# Fitting a nanobody to the toxin YoeB

How can one binder suit both oily and charged groups? This site on YoeB, a toxin from the Parcubacteria group, sets aromatic rings, which favor burial, alongside lysines, which favor water or an opposite charge.

Target sequence: MPRINKSSTTPRFEKSFRNLSGEIRKSAEKKIVLFESEFLHPSLKTHKLKGPLSNFWAFSITKSYRVLFRFLKSNEVIYYDIDTHDIYKK

Starting nanobody: QVQLQESGGGLVQAGGSLRLSCAVSGIIVDDVIMYWYRQAPGKQRELVAIILEPRVIYYADSAKGRFTISRDNTKNTVYLQMDNLKPEDTAVYYCNALDGSTQYWGQGTQVTVSS

Predicted structure:
Amino acid sequence: MPRINKSSTTPRFEKSFRNLSGEIRKSAEKKIVLFESEFLHPSLKTHKLKGPLSNFWAFSITKSYRVLFRFLKSNEVIYYDIDTHDIYKK
Amino acid sequence: QVQLQESGGGLVQAGGSLRLSCAVSGIIVDDVIMYWYRQAPGKQRELVAIILEPRVIYYADSAKGRFTISRDNTKNTVYLQMDNLKPEDTAVYYCNALDGSTQYWGQGTQVTVSS
């Protein structure tokens, strides 16, 4: 079972996270814990992005919110942003 | 239409090697998560290896140090190199692609390791 042992954030992620509503932030915290323990859990819908963002991956927090991230190595990620489906327009 | 076709299975003596191939059409292997699974008679299907990116790879404990997953994006093919094979590696081996929430399976290839 693959796990994430180390994670880091970008300033963009930190700003976006602070701007979330309390309810979405709590959901994000729960989903990030799940992601780091089992990043291929079906509920996360972890996937590689295509097109301009093809170097990035995403997983779902809610129906509308996603986390944009990259692998640094097999067990290490960096979180780039958290936002609605519009995250793919950046 | 997405198709996954495994090949390279067969009968091999213990200590031998085989290379399995999974030829993929209809999707790009670099865009999806690729898996190898195996299923021995009377047992549940078990994970063998996962490749997400060339340097983001996971192996089940039973495969570590003996098996190597890789992919060739120009041939749209994923490989499983199996070295130092043991009778307990006898199983049908399947490749699987996860594209978003959709899974695609190959038909499987039989690997038989004799003592």

None of these binders was made or assayed; all structures and outcomes are computed. Numbering is sequential along each chain.

Initially, the nanobody's CDR2 loop meets target Phe39, Trp57 and Phe71, while aspartates in CDR1 and CDR3 meet target Lys48 and Lys50. Each trial makes swaps in the incumbent, the best nanobody so far.

## Trial 1

What does Y58L do in CDR2? The modelled interaction gets much weaker. Binder Tyr58 rests against target Pro2, and with leucine the nanobody cannot be placed reliably. A flat ring may suit that surface better than a branched chain.

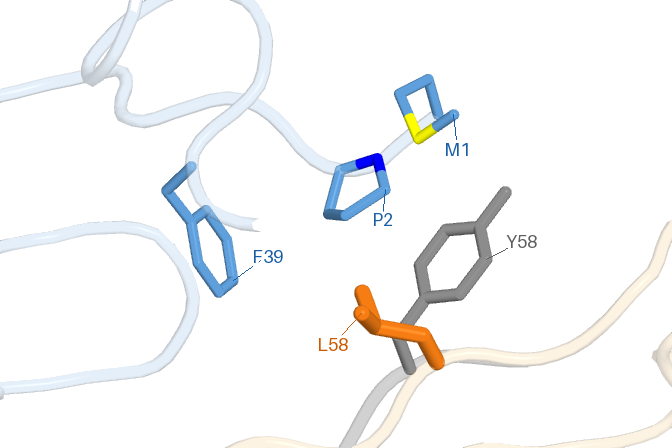
Y58L near target Pro2 and Phe39, with the old side chain gray, the new one orange and target residues blue. In every panel, a dashed line is a polar contact in that particular model; the discussion ignores those that don't recur across predictions.

## Trial 2

How do L52W and V56T fare together? They score far below the incumbent. Binder Leu52 touches target Phe39, Trp57 and Phe71, and binder Val56 shares that last ring. No dependable complex emerges; added bulk or added polarity could be responsible.

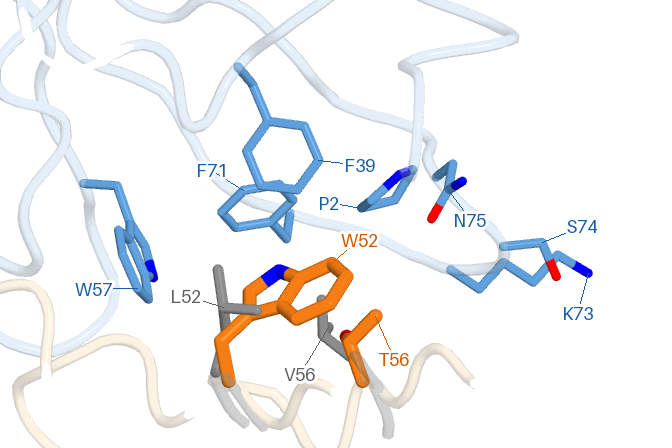
L52W and V56T among target Phe39, Trp57 and Phe71.

## Trial 3

What about I33L in CDR1 with G100K in CDR3? The modelled interface deteriorates sharply. Binder Ile33 lies against target Trp57, while binder Gly100 only grazes target His47. The variant's placement is uncertain, and this trial alone cannot separate the swaps.

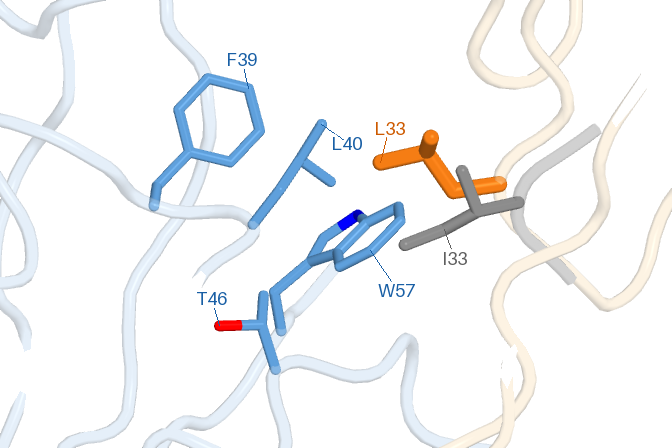
I33L beside target Leu40 and Trp57.

## Trial 4

Where do L52P, E53D, Y58F and G100P lead? To a much weaker modelled interaction, without a reliable structure. Binder Glu53 hydrogen-bonds to target Trp57, and the shorter aspartate might not reach. The prolines could also distort their loops.

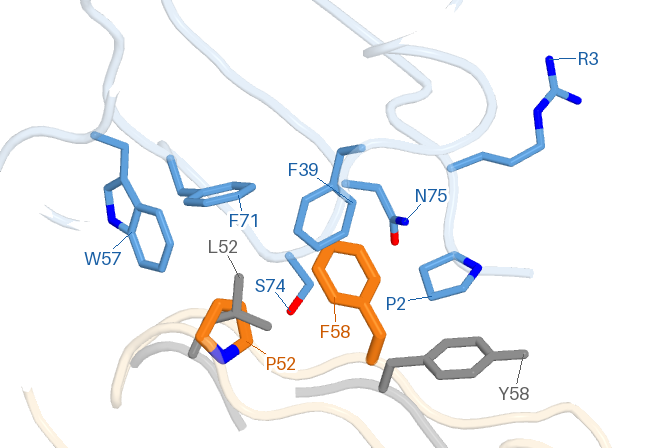
Y58F and L52P near target Pro2, Phe39 and Trp57.

## Trial 5

What follows from D30E, L98K, S101D and Q103D? The variant scores about level, so the incumbent stays. Binder Asp101 gains a salt bridge to target Lys45, but Glu30 keeps only the backbone hydrogen bond to target Lys48, losing the salt bridge, and binder Asp31 leaves target Lys50. Gains and losses may cancel. Binder positions 98 and 103 make no lasting contact either way.

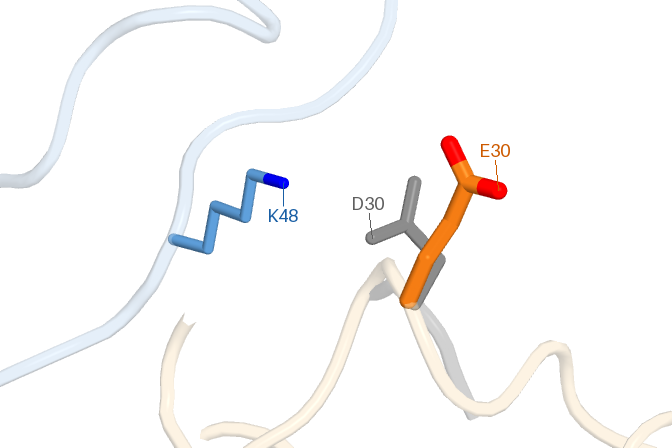
D30E beside target Lys48.

## Trial 6

How does I33T do alone? It scores far below the incumbent, with no trustworthy placement. Threonine keeps isoleucine's branching but is smaller and more polar, so it probably covers target Trp57 less well.

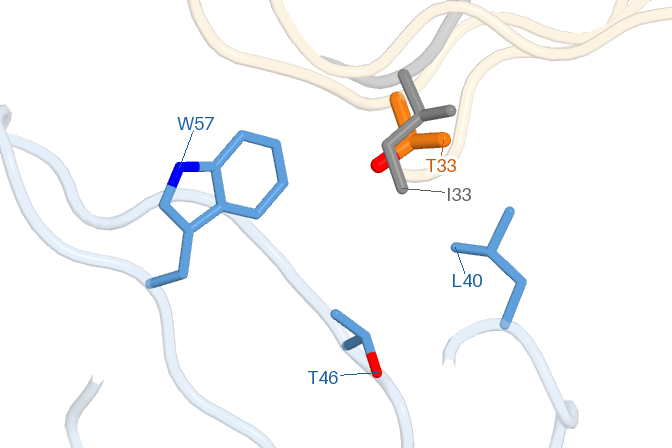
I33T near target Leu40, Thr46 and Trp57.

## Trial 7

And G100K by itself? The modelled interaction gets stronger, and the swap is carried forward. Where glycine merely brushes target His47, lysine's long chain settles against it, apparently outweighing the lost salt bridge between binder Asp99 and target Lys50. This points to I33L as the problem in trial 3.

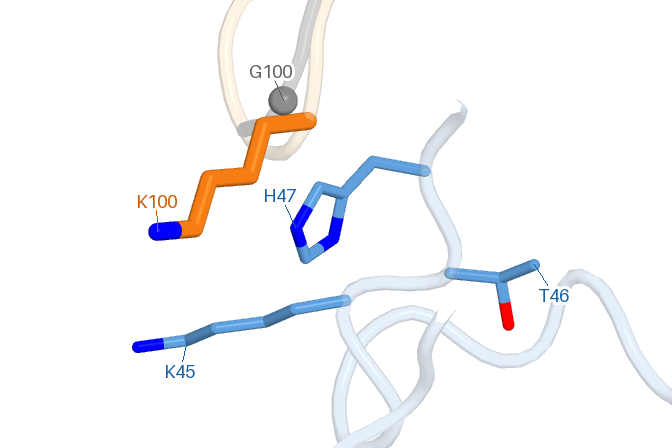
G100K beside target Lys45, Thr46 and His47.

## Trial 8

What does V56M bring to CDR2? A steep deterioration of the modelled interface. Valine sits against target Phe71, whereas methionine leaves the complex unresolved. Both are hydrophobic, so length or shape probably matters here.

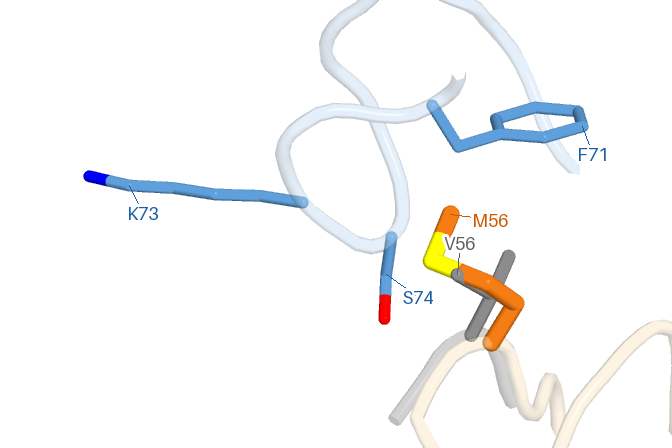
V56M near target Phe71, Lys73 and Ser74.

## Trial 9

What if two rings change, through Y35F and Y58H? The modelled interface improves, and both swaps are kept. In CDR1, Phe35 touches target Leu40 as tyrosine does. Binder His58 reproduces the incumbent's Tyr58 contacts, meeting target Pro2, Phe39 and Ser74 and hydrogen-bonding to that serine's backbone. These unchanged contacts do not explain the gain.

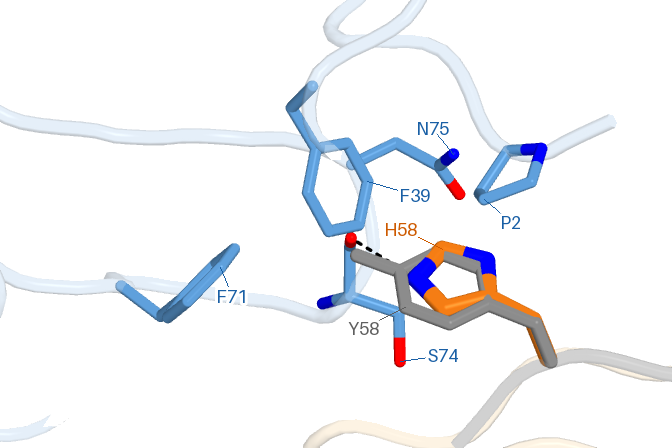
Y58H among target Pro2, Phe39 and Ser74.

## Trial 10

How do I33D, R55I, V56A and I57F compare? They score far below the incumbent and yield no credible complex. Aspartate would put a charge against target Trp57, and alanine would offer target Phe71 less surface. The backbone hydrogen bonds from binder Arg55 and Ile57 to target Ser74 might also suffer.

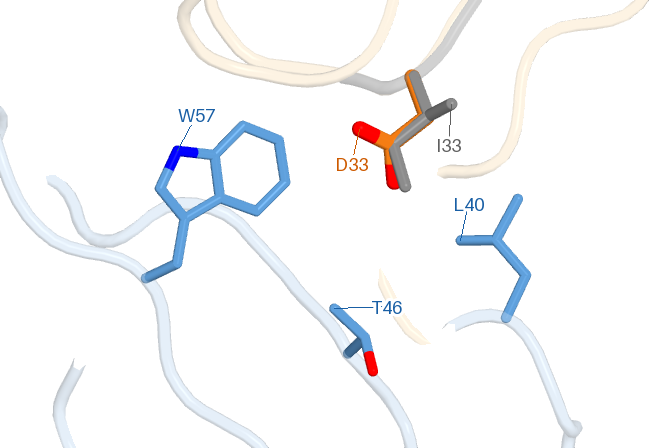
I33D near target Leu40 and Trp57, with the variant overlaid on the earlier design's pose.

## Trial 11

What happens when the reversal F35Y accompanies L52P? The modelled interaction becomes far weaker, and its geometry uncertain. Tyrosine already fits against target Leu40 in earlier designs, so suspicion falls on proline, which replaces the leucine among the target's aromatic rings.

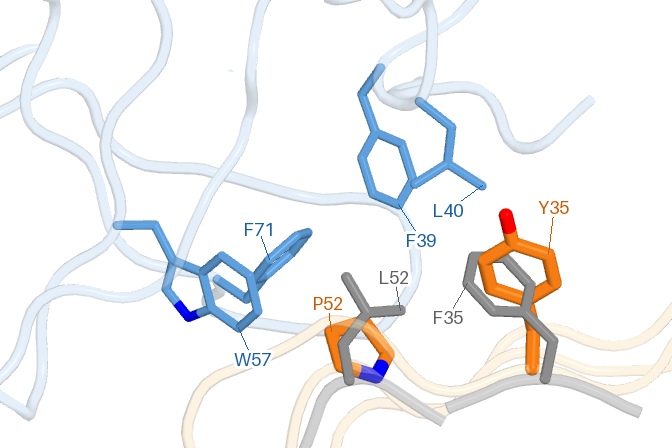
L52P and F35Y near target Phe39, Leu40, Trp57 and Phe71.

## Trial 12

What comes of moving a charge with D30N and I50E? The modelled interface deteriorates badly, leaving no dependable arrangement. Asparagine cannot keep the salt bridge to target Lys48, and glutamate brings charge to a nonpolar contact with target Pro2. Either could be costly.

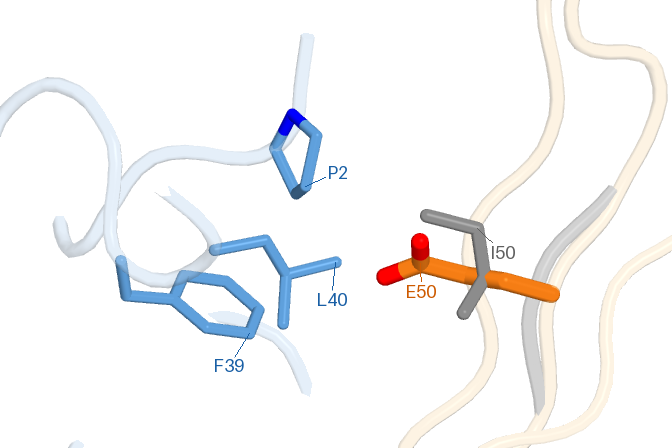
I50E near target Pro2, Phe39 and Leu40, with the variant overlaid on the earlier design's pose.

## Trial 13

Where do D31Y, L52P, E53L and I57V land? Far below the incumbent, with no reliable placement. The original residues meet target Lys50, the aromatic patch and target Ser74. Proline is again suspect, but Leu53 also cannot make glutamate's hydrogen bond to target Trp57.

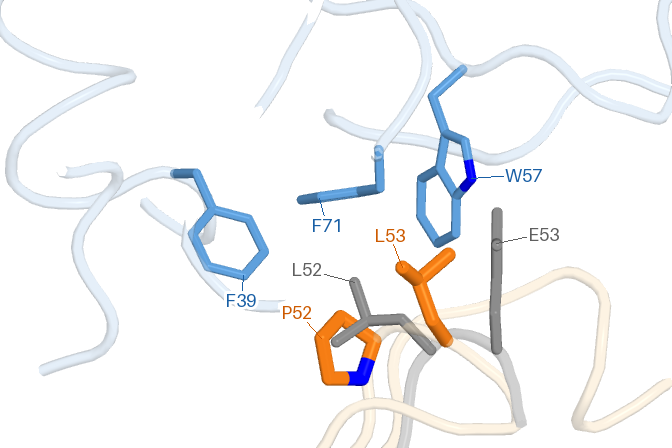
E53L and L52P beside target Phe39, Trp57 and Phe71.

## Trial 14

What do D30E, L52A, H58F and K100R do together? The modelled interaction gets much weaker. Binder Ala52 reaches target Trp57 but neither phenylalanine, Phe58 loses the hydrogen bond to target Ser74, and Glu30 scarcely meets target Lys48. A new hydrogen bond from binder Arg100 to target His47 evidently cannot compensate.

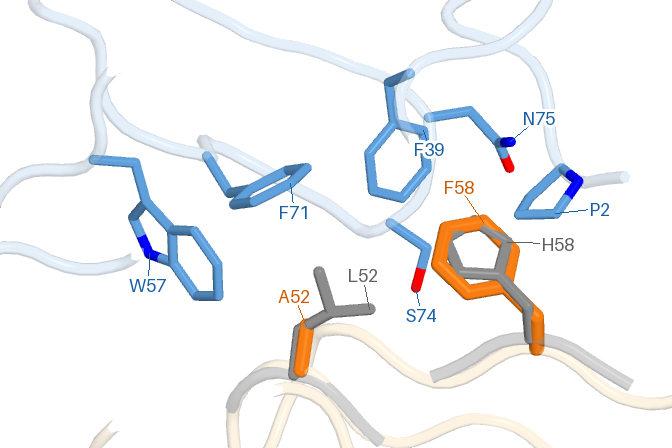
H58F and L52A among target Phe39, Trp57, Phe71 and Ser74.

## Trial 15

How about L52W with K100L? The pair scores far below the incumbent. Tryptophan keeps leucine's partners and adds target Pro2 and Ser74, binder Leu100 still meets target His47, and other contacts appear, including a salt bridge from binder Glu53 to target Lys48. However, binder Arg55 and Ile57 lose their backbone hydrogen bonds to target Ser74, and binder His58 leaves target Phe39. The large ring may push CDR2 out of register.

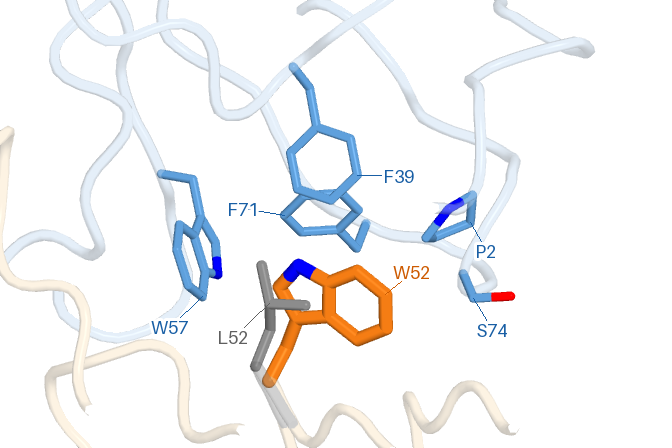
L52W among target Pro2, Phe39, Trp57, Phe71 and Ser74.

## Trial 16

What does the single swap L52T do? The modelled interface deteriorates severely, and no convincing complex remains. Threonine is probably too short and polar to span target Phe39, Trp57 and Phe71 as leucine does.

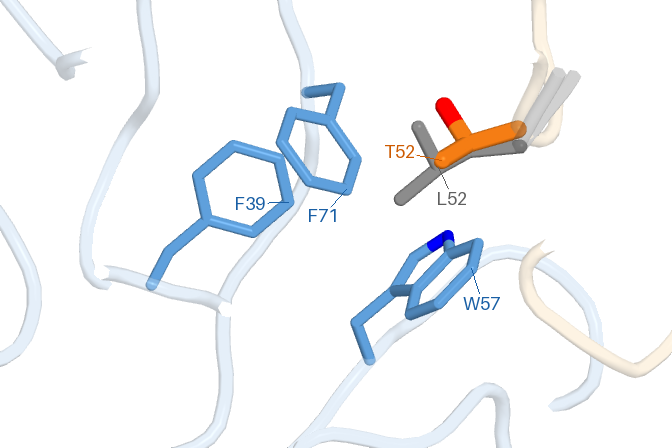
L52T beside target Phe39, Trp57 and Phe71.

## Trial 17

And L52A alone? It too scores far below the incumbent, with its placement unresolved. Alanine adds no polar group, so losing leucine's reach into the aromatic patch seems sufficient to do the damage.

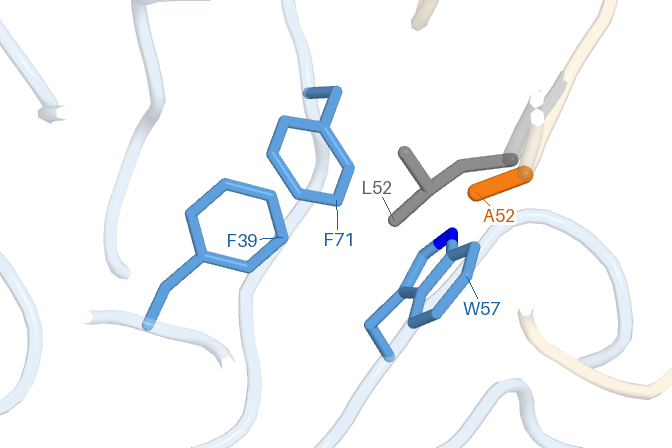
L52A beside target Phe39, Trp57 and Phe71.

## Trial 18

What results from L52Y, R55P, K100H and S101F? A far weaker modelled interaction, of uncertain geometry. Tyrosine may crowd the aromatic patch, and proline may disturb the backbone bond to target Ser74. The CDR3 swaps, beside target His47 and Lys45, cannot be judged separately.

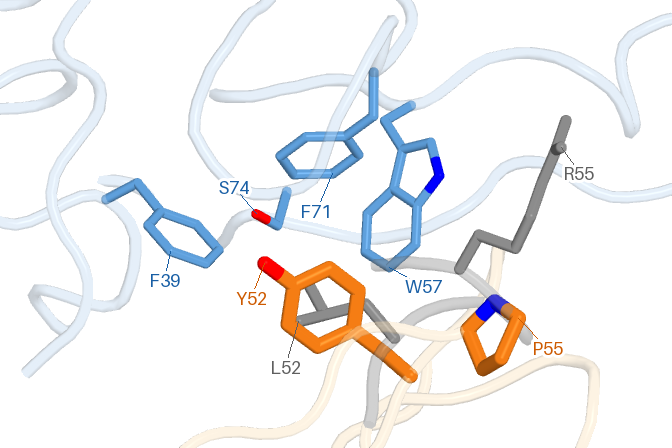
L52Y and R55P near target Phe39, Trp57, Phe71 and Ser74.

## Trial 19

How do D30S, D31Q, R55D and S101E fare? The modelled interface improves, and this variant becomes the incumbent. Binder Glu101 forms a salt bridge with target Lys45, which serine only skims. Binder Ser30 keeps the backbone hydrogen bond to target Lys48, whose salt bridge passes to binder Glu53. Binder Gln31 still touches target Lys50, and Asp55 retains the backbone bond to target Ser74. Better charge pairing is plausible, though no swap is isolated.

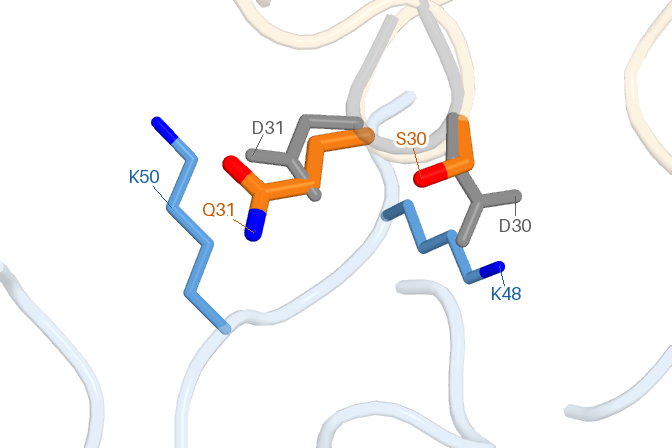
D31Q and D30S beside target Lys48 and Lys50.

## What this target wants

The best design, from trial 19, carries D30S, D31Q, Y35F, R55D, Y58H, G100K and S101E. It scores far above the start, and its interface is predicted with confidence.

Final nanobody: QVQLQESGGGLVQAGGSLRLSCAVSGIIVSQVIMFWYRQAPGKQRELVAIILEPDVIHYADSAKGRFTISRDNTKNTVYLQMDNLKPEDTAVYYCNALDKETQYWGQGTQVTVSS

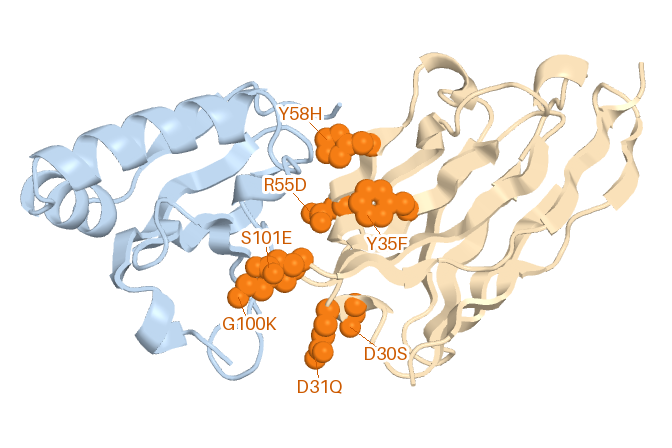
The final complex, with the target pale blue, the binder pale orange and side chains that differ from the start as orange spheres.

The predictions favor closely fitted hydrophobic residues on the binder: Leu52 among target Phe39, Trp57 and Phe71, Ile33 against target Trp57, and Val56 against target Phe71. Around these, the best design keeps Phe35 on target Leu40, Ile50 on target Pro2, and a ring able to hydrogen-bond at position 58, which joins the backbone at positions 55 and 57 in holding target Ser74.

Toward the target's basic loop, they favor binder Lys100 against target His47 and, with less direct evidence, glutamates at binder positions 53 and 101 facing target Lys48 and Lys45. They disfavor shrinking, enlarging or adding polarity to the hydrophobic core, and every combination containing a new proline fares poorly. Extra contacts appear to be a poor trade when they cost CDR2 its backbone hydrogen bonds.